# A nanobody against a polymerase nucleotidyl transferase domain-containing protein

The starting design is a 126-residue nanobody modelled against helices, loops and a strand of a polymerase nucleotidyl transferase domain-containing protein from the Bacteroidota/Chlorobiota group. Every structure and binding outcome here is computed rather than measured.

Target: MNSKEKHIIALIKSKIQGKNPEADIILFGSHARGNANNDSDWDILILLKSSDVSRKLEQEYRHELFDVELETGEPISTFVFSKTDWETNHSVTPLYYNISREGIRI

Starting binder: EVQLVESGGGLVQPGGSLRLSCAASGRTSSLDIMAWFRQAPGQEREFVAGINLKYGVTLYADSVRGRFTNSRDNSKNTLYLQMNSLRAEDTAVYYCAAQGPPRGGPGEPLNPDIYWGQGTLVTVSS

The predicted pose of the binder on its target:
Amino acid sequence: MNSKEKHIIALIKSKIQGKNPEADIILFGSHARGNANNDSDWDILILLKSSDVSRKLEQEYRHELFDVELETGEPISTFVFSKTDWETNHSVTPLYYNISREGIRI
Amino acid sequence: EVQLVESGGGLVQPGGSLRLSCAASGRTSSLDIMAWFRQAPGQEREFVAGINLKYGVTLYADSVRGRFTNSRDNSKNTLYLQMNSLRAEDTAVYYCAAQGPPRGGPGEPLNPDIYWGQGTLVTVSS
């Protein structure tokens, strides 16, 4: 992982942990696999300790990462779930399976 | 370490039924998820059905929903796939897979333990 990528990850981590220090943040997709191109999104999974994640709460986290998009010019796709819901209802999905195989905690 | 052994495959006519079994042995308490995948000749391996072992939540691929059912016995060491209304396109080698919890600290891959069985052949033909 090069220094530009490390800087982007540090900005993402700072924004999210500044909002919620207990959030789990997982990079997945092409940037985690190491085969990203110039058009690839940074795919970011955010898992919250809260038992319920509304659309409004999801948008708050998306807005935090919008500042990183503006600073870096790198598009970010943001996914937000409660950790409990992720590990129960979503754990049987292909998305969960793919993230489990390739994801990196940040 | 976990070993997975599939059984119950065979030759069946269209519209028939088969029940596949996946017996898990070893450190099975370390598993979070079990699933069935299948691979037809010349095709990529595809997801069929999954189950979360702790909570019992299940999911089925659209192509099998309503025809196939995941279940397991009270021991939770054997996963079954009941396959009804079988079609020629269900012909494949069926694999059992199992996965432990994600691991790794900050900056590290999640890297769960992943296990596969040897596969059992299902042929749907007249």

Numbering is sequential along each chain, with no antibody scheme. In the binder's first loop, CDR1, Ile33 rests on target Ser91 and Tyr96, while framework Phe37 meets target Tyr97. CDR2 lies along the target between Glu87 and Thr93. CDR3 covers target Ile26 and Ile99 to Arg101, and makes backbone hydrogen bonds with target Gly103 and Arg105.

Edited residues always belong to the binder. Each trial starts from the best design so far, called the template.

Trial 1. Where does p.Val57Ala with p.Leu59Asp and p.Gly104Ser belong: stronger binder, weaker binder or no change? Val57 grazes target Thr88, Asn89 and Val92, Leu59 rests on target Val92 and Thr93, and Gly104's backbone hydrogen-bonds to target Arg105. Prediction: Much weaker, with no reliable pose. A charge beside the target's nonpolar Val92 may be costly, but the edits cannot be separated.

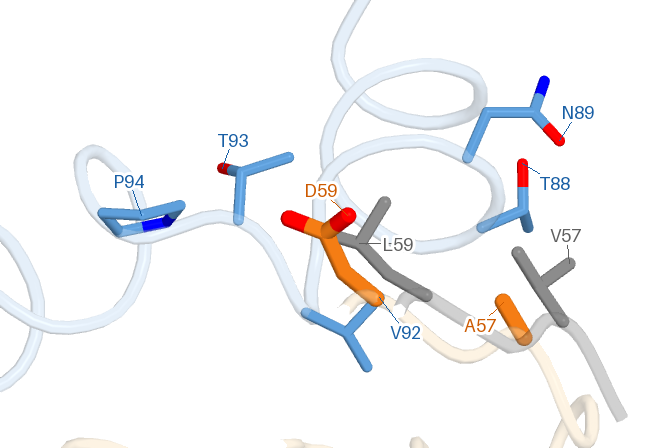
Edits p.Leu59Asp and p.Val57Ala near target Thr88, Val92 and Thr93, with old side chains gray, new ones orange and target residues blue. Here and below, any dashes link polar atoms that lie close in one sampled model; the text follows the consensus of the predictions, so the two can differ.

Trial 2. Is the p.Gly105Asp variant a stronger or weaker binder than the template? Gly105 only brushes target Arg105. Prediction: Far weaker, and it cannot be placed with confidence. So faint a contact does not explain this; aspartate may disturb the loop's shape.

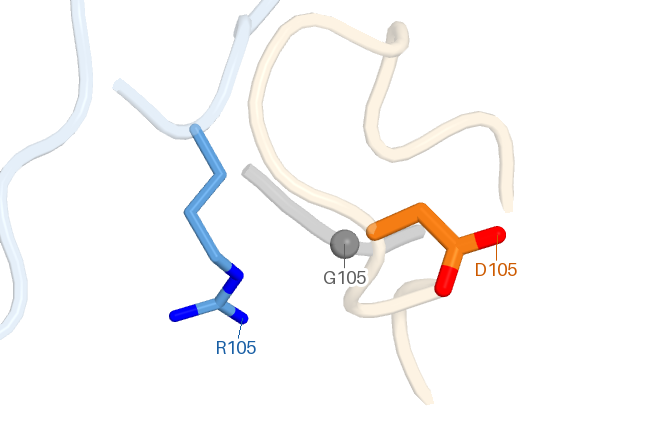
Edit p.Gly105Asp beside target Arg105.

Trial 3. Were the binder to carry p.Tyr55Val and p.Leu59Asn, how would it fare? Tyr55 leans on target Thr88, and Leu59 on target Val92 and Thr93. Prediction: Likely better, and this becomes the template. Val55 keeps the Thr88 contact, while Asn59 both touches target Val92 and hydrogen-bonds to its backbone. Binder Ile114 loses target Arg101. The amide plausibly suits an exposed stretch of backbone, though neither edit is tested alone.

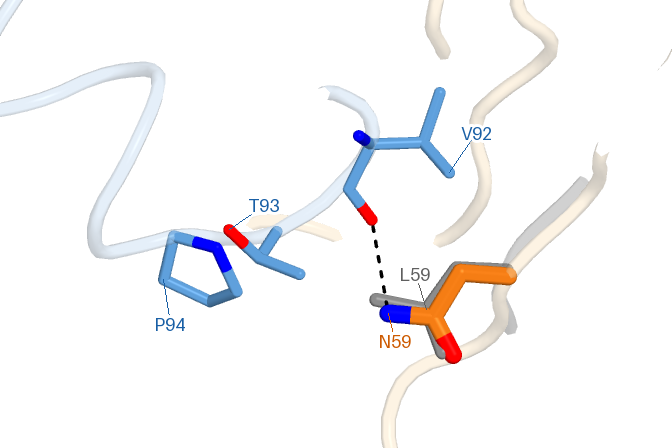
Edit p.Leu59Asn beside target Val92, Thr93 and Pro94.

Trial 4. Good or bad for binding: p.Glu108Gln? Glu108 pairs backbone to backbone with target Arg105. Prediction: Neither, so the template stays. Gln108 keeps that hydrogen bond, which presumably needs no side-chain charge.

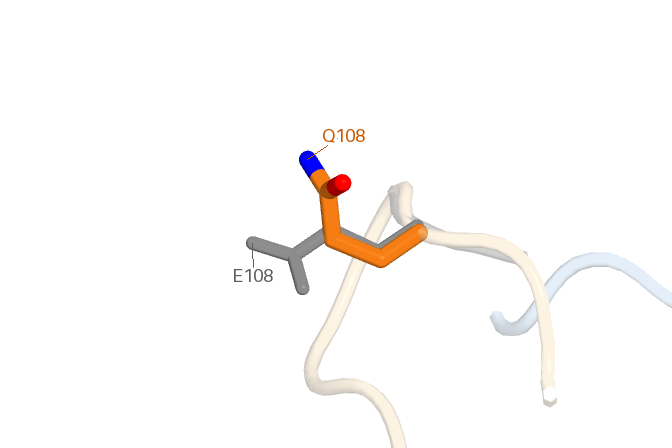
Edit p.Glu108Gln, with no target residue near enough to draw.

Trial 5. What would you expect from p.Asn59Pro, p.Leu110Thr and p.Pro112Lys? Asn59 bonds to target Val92, and Pro112 meets target Ser100. Leu110 nestles among target Ile26, Ile99, Gly103 and Arg105, bonding backbone to backbone with that glycine. Prediction: Expect much weaker binding, with no dependable pose. Losing the amide, shrinking the leucine or loosening the loop could each contribute.

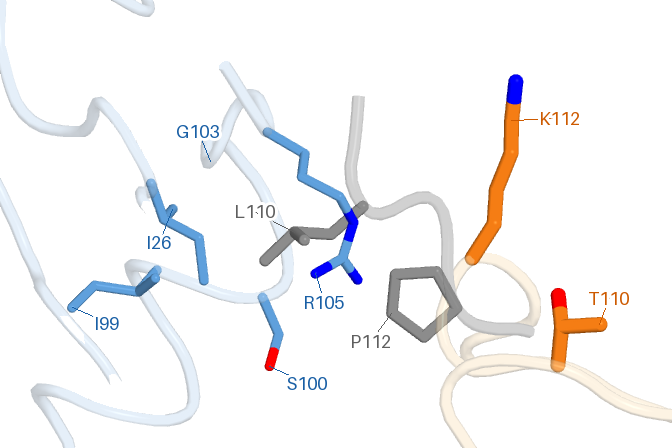
Edits p.Leu110Thr and p.Pro112Lys, laid onto the earlier pose, near target Ile26, Ile99 and Ser100.

Trial 6. Which bin fits p.Gly50Ala: stronger binder, weaker binder or no change? Gly50 hardly reaches target Val92. Prediction: Stronger binder, and the edit is kept. Ala50 presses against that valine, although binder Leu110 slips off target Arg105. The added methyl probably fills a small nonpolar gap.

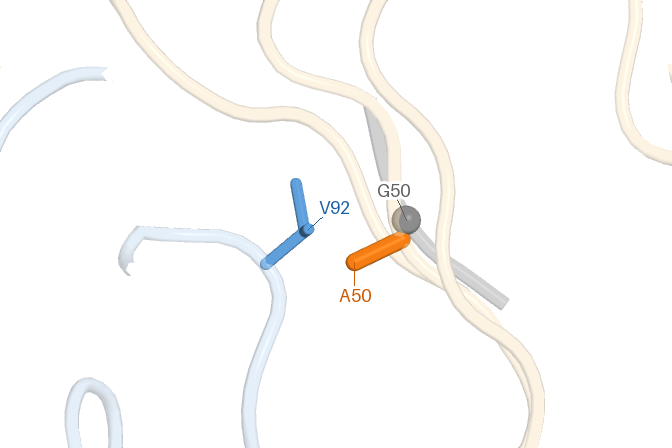
Edit p.Gly50Ala beside target Val92.

Trial 7. Is a variant with p.Asn59Ser, p.Gly104Tyr and p.Pro112Thr stronger or weaker than the template? Asn59 and Gly104 hydrogen-bond to target Val92 and Arg105 respectively, and Pro112 touches target Ser100. Prediction: Far weaker. With no trustworthy pose, contacts cannot show which edit is responsible.

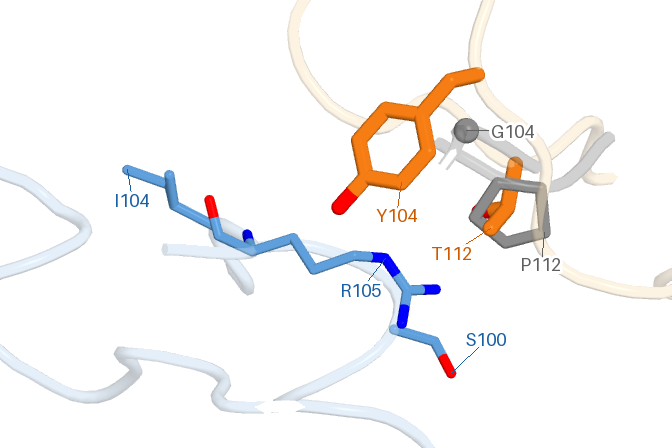
Edits p.Gly104Tyr and p.Pro112Thr, laid onto the earlier pose, near target Ser100, Ile104 and Arg105.

Trial 8. How would the binder fare with p.Val55Pro and p.Asn59Leu? Val55 sits on target Thr88, and Asn59 bonds to target Val92. Prediction: Likely far worse, with its placement uncertain. Leucine gives up a hydrogen bond, but the starting design docks with it, so proline may also be distorting CDR2.

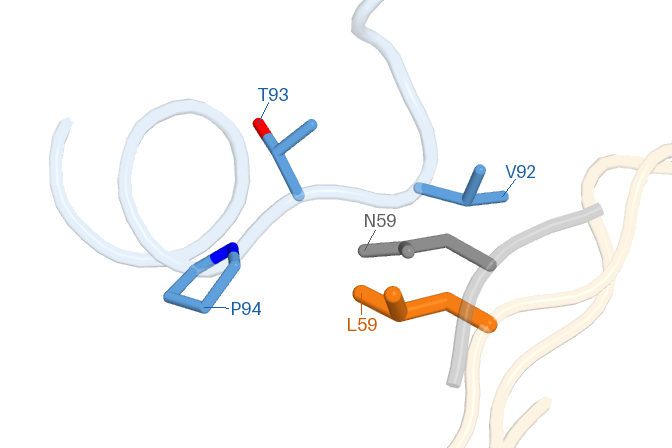
Edit p.Asn59Leu near target Val92, Thr93 and Pro94.

Trial 9. Good or bad for binding: p.Asn52Gln with p.Asn59Thr? Asn52 hydrogen-bonds to target Ser91 and the backbone of target Glu87, and Asn59 to that of target Val92. Prediction: Very bad, and no convincing pose emerges. These bonds may need asparagine's exact reach at one or both positions.

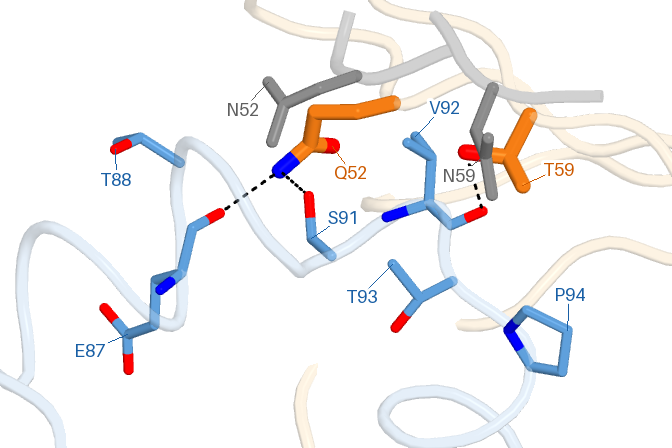
Edits p.Asn52Gln and p.Asn59Thr near target Glu87, Ser91 and Val92.

Trial 10. What would you expect from p.Gln99Met, p.Gly104Tyr and p.Glu108Gln? Gln99 hydrogen-bonds to target Ser100, and the other two use their backbones to hold target Arg105. Prediction: Probably stronger binding, and all three edits carry forward. Met99 lies against target Tyr96 and Ser100, while binder Ile33 leaves that tyrosine. Tyr104 spreads over target Ile26, Leu47, Lys83 and Glu87, hydrogen-bonding to the last. Both backbone bonds survive. Since p.Glu108Gln alone is neutral, the added packing at 99, 104 or both is the likely cause.

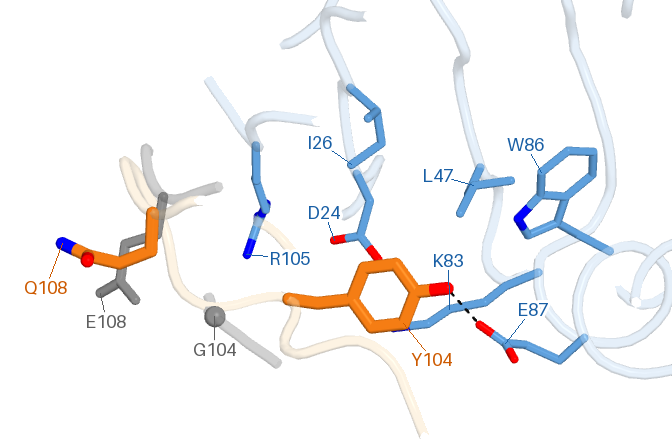
Edits p.Gly104Tyr and p.Glu108Gln near target Ile26, Leu47, Glu87 and Arg105, with the old binder laid onto the new pose.

Trial 11. How would you sort p.Asn59Val with p.Tyr104His: stronger, weaker or unchanged? Asn59 bonds to target Val92, and Tyr104 covers the target patch around Ile26 and Glu87. Prediction: Much weaker, without a reliable pose. Valine's side chain cannot hydrogen-bond and histidine offers less nonpolar surface, so either could be responsible.

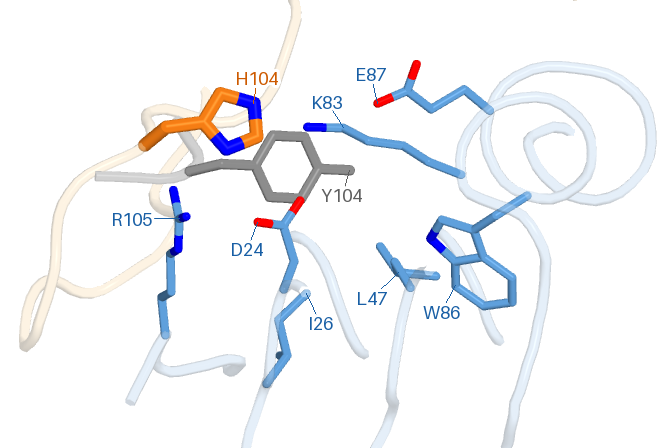
Edit p.Tyr104His near target Ile26, Leu47, Lys83 and Glu87.

Trial 12. Is the p.Ala50Gly variant stronger or weaker than the template? Ala50 sits against target Val92. Prediction: Weaker. Glycine scarcely reaches the valine, although binder Ile33 regains target Tyr96. This reversal supports the idea that the methyl fills a gap.

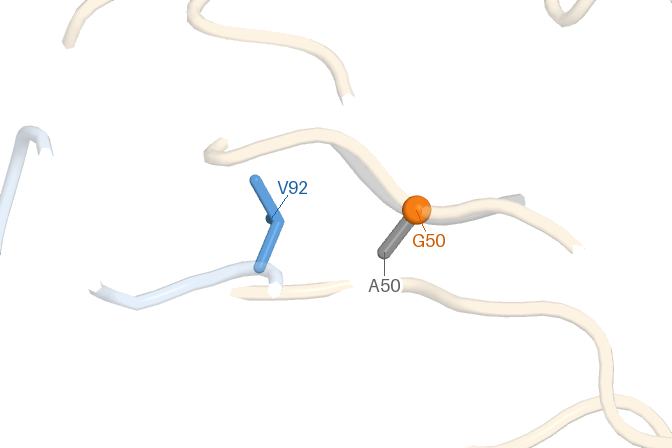
Edit p.Ala50Gly beside target Val92.

Trial 13. Were the binder to carry p.Asn59Leu and p.Tyr104Pro, how would it fare? Asn59 bonds to target Val92, and Tyr104 to target Glu87 and Arg105. Prediction: Likely worse. Leu59 contacts target Val92 and Thr93 without a hydrogen bond, and Pro104 merely skims target Arg105. Binder Arg103 and Leu110 pick up that arginine, apparently too little to offset the lost bonds and ring packing.

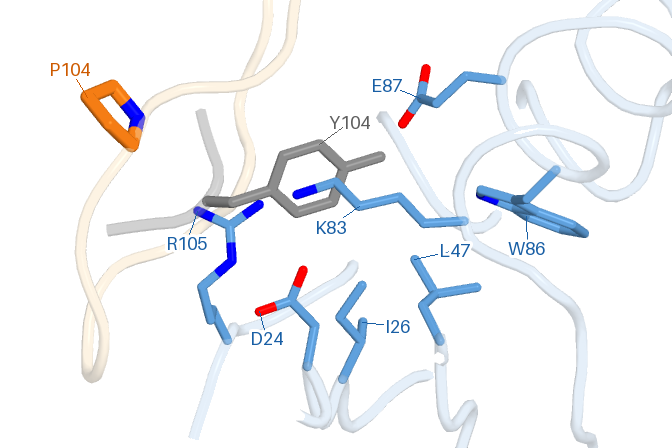
Edit p.Tyr104Pro near target Ile26, Glu87 and Arg105.

Trial 14. Good or bad for binding: p.Tyr104Asn with p.Gln108Leu? Tyr104 covers the target's Ile26 patch, and Gln108's backbone pairs with target Arg105. Prediction: Neither, so the template stands. Asn104 hydrogen-bonds to that arginine, Leu108 keeps the backbone pairing, and binder Ile33 and Trp116 gain target Tyr96 and Tyr97 respectively. These contacts may compensate for the missing ring.

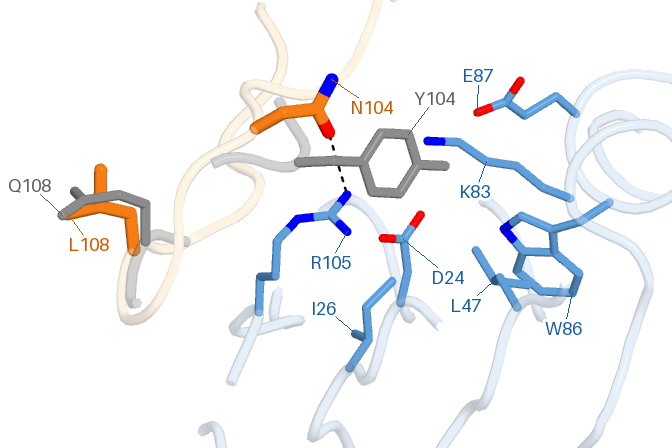
Edits p.Tyr104Asn and p.Gln108Leu near target Ile26, Glu87 and Arg105.

Trial 15. What would you expect from p.Asp32Tyr? Asp32 has no lasting contact with the target. Prediction: Roughly unchanged binding, and the edit is not kept. Tyr32 hydrogen-bonds to the backbone and side chain of target Glu87. Binder Pro102 gains target Tyr96, but binder Phe37 loses target Tyr97, so gains and losses may cancel.

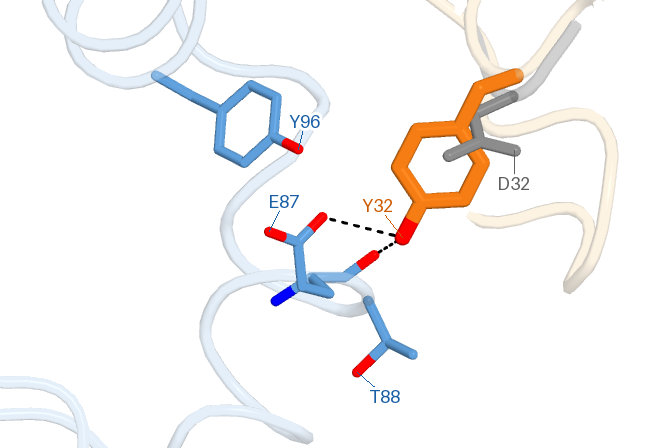
Edit p.Asp32Tyr near target Glu87, Thr88 and Tyr96.

Trial 16. Which bin fits p.Asp32Tyr with p.Gly105Ser: stronger, weaker or unchanged? Asp32 lacks a steady partner, and Gly105 grazes target Arg105. Prediction: Stronger, and both edits enter the template. Tyr32 again bonds twice to target Glu87, while binder Pro102 and Pro106 settle on target Tyr96 and Arg105 respectively. Comparison with trial 15 points to serine, at least alongside Tyr32. It hardly touches the target, so it may work by positioning the neighboring proline.

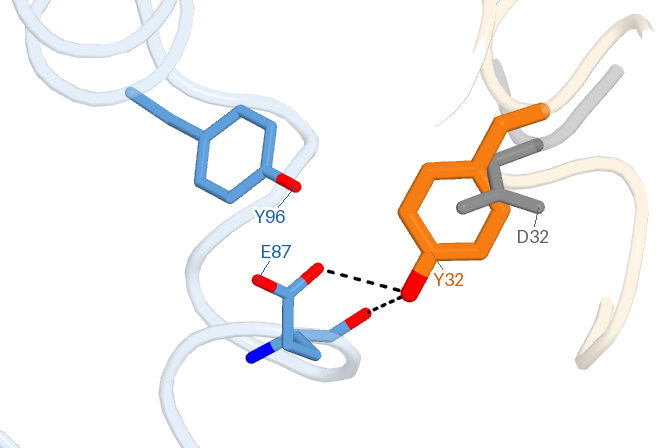
Edit p.Asp32Tyr near target Glu87 and Tyr96.

Trial 17. Is the p.Ser105Trp variant stronger or weaker than the template? Ser105 just brushes target Arg105. Prediction: Weaker. Tryptophan likewise only grazes the arginine, and binder Pro106 loses its packing there. The bulky ring probably shifts the loop.

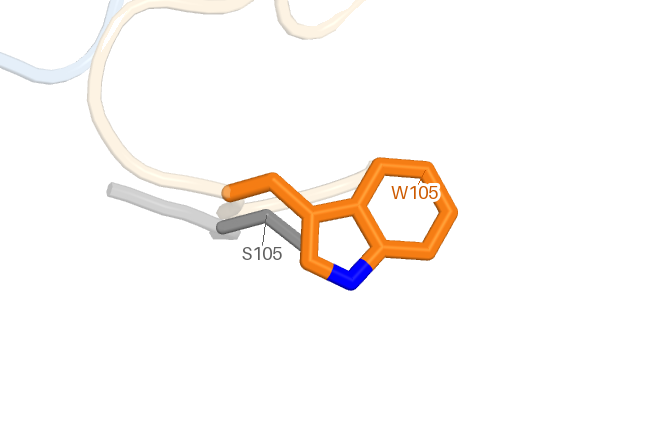
Edit p.Ser105Trp, with no target residue near enough to draw.

Trial 18. How would the binder fare with p.Tyr32Val and p.Tyr104Asp? Both tyrosines hydrogen-bond to target Glu87, and Tyr104 also covers the target's Ile26 patch. Prediction: Likely worse. Val32 finds no steady partner, Asp104 forms a salt bridge with target Arg105, and binder Pro102 and Pro106 lose their packing. The charge pair seems insufficient to repay these losses.

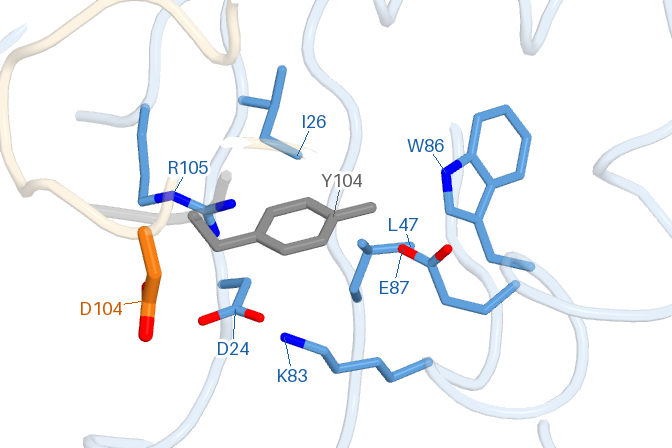
Edit p.Tyr104Asp near target Ile26, Glu87 and Arg105.

Trial 19. Good or bad for binding: p.Asn59Leu with p.Ser105Gly? Asn59 bonds to the backbone of target Val92, and Ser105 skims target Arg105. Prediction: Bad. Leu59 rests on target Val92 and Thr93 without that bond, Gly105 stays marginal, and binder Pro106 leaves target Arg105. Both losses plausibly matter.

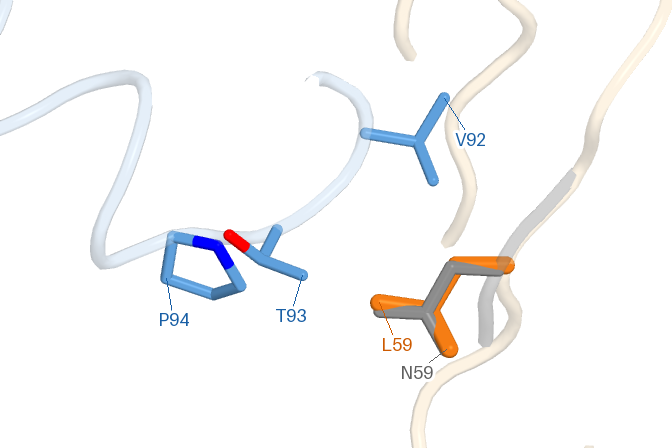
Edit p.Asn59Leu beside target Val92, Thr93 and Pro94.

The best design overall is the template from trial 16, confidently modelled and predicted to bind far better than the start. It carries p.Asp32Tyr, p.Gly50Ala, p.Tyr55Val, p.Leu59Asn, p.Gln99Met, p.Gly104Tyr, p.Gly105Ser and p.Glu108Gln.

Final binder: EVQLVESGGGLVQPGGSLRLSCAASGRTSSLYIMAWFRQAPGQEREFVAAINLKVGVTNYADSVRGRFTNSRDNSKNTLYLQMNSLRAEDTAVYYCAAMGPPRYSPGQPLNPDIYWGQGTLVTVSS

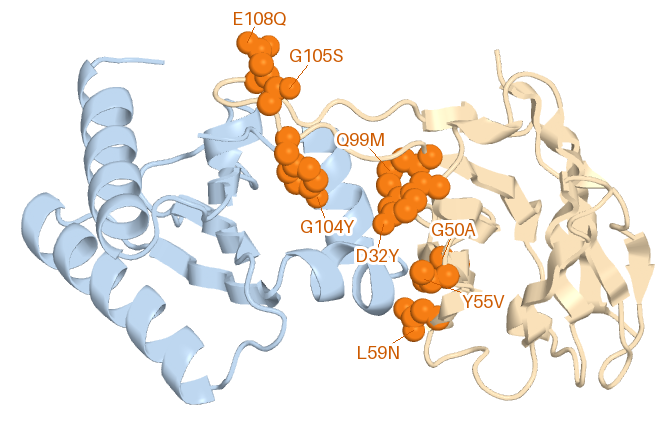
The final complex, with the target pale blue, the binder pale orange and side chains that differ from the start as orange spheres.

Along the target's Glu87 to Val92 stretch, the predictions favor short hydrogen-bonding side chains and compact nonpolar ones. Binder Asn52 and Asn59 reach the target's backbone, Ala50 fits against target Val92, and Val55 covers target Thr88. Binder Tyr32 adds bonds to target Glu87, though with no predicted gain alone.

In CDR3, the favored design sets nonpolar Met99 on target Tyr96, Leu110 on target Ile26 and Ile99, and Pro112 on target Ser100. Binder Tyr104 combines ring packing with a hydrogen bond, although asparagine there does about as well when paired with Leu108. Binder positions 107, 108 and 110 pair with the target's backbone, and 108 tolerates varied side chains. At binder position 105, small, uncharged serine fares best.

The predictions argue against glycine at binder position 50 and aspartate or tryptophan at 105. They also discourage replacing Asn59: every variant that does so fares worse, though each carries other edits too.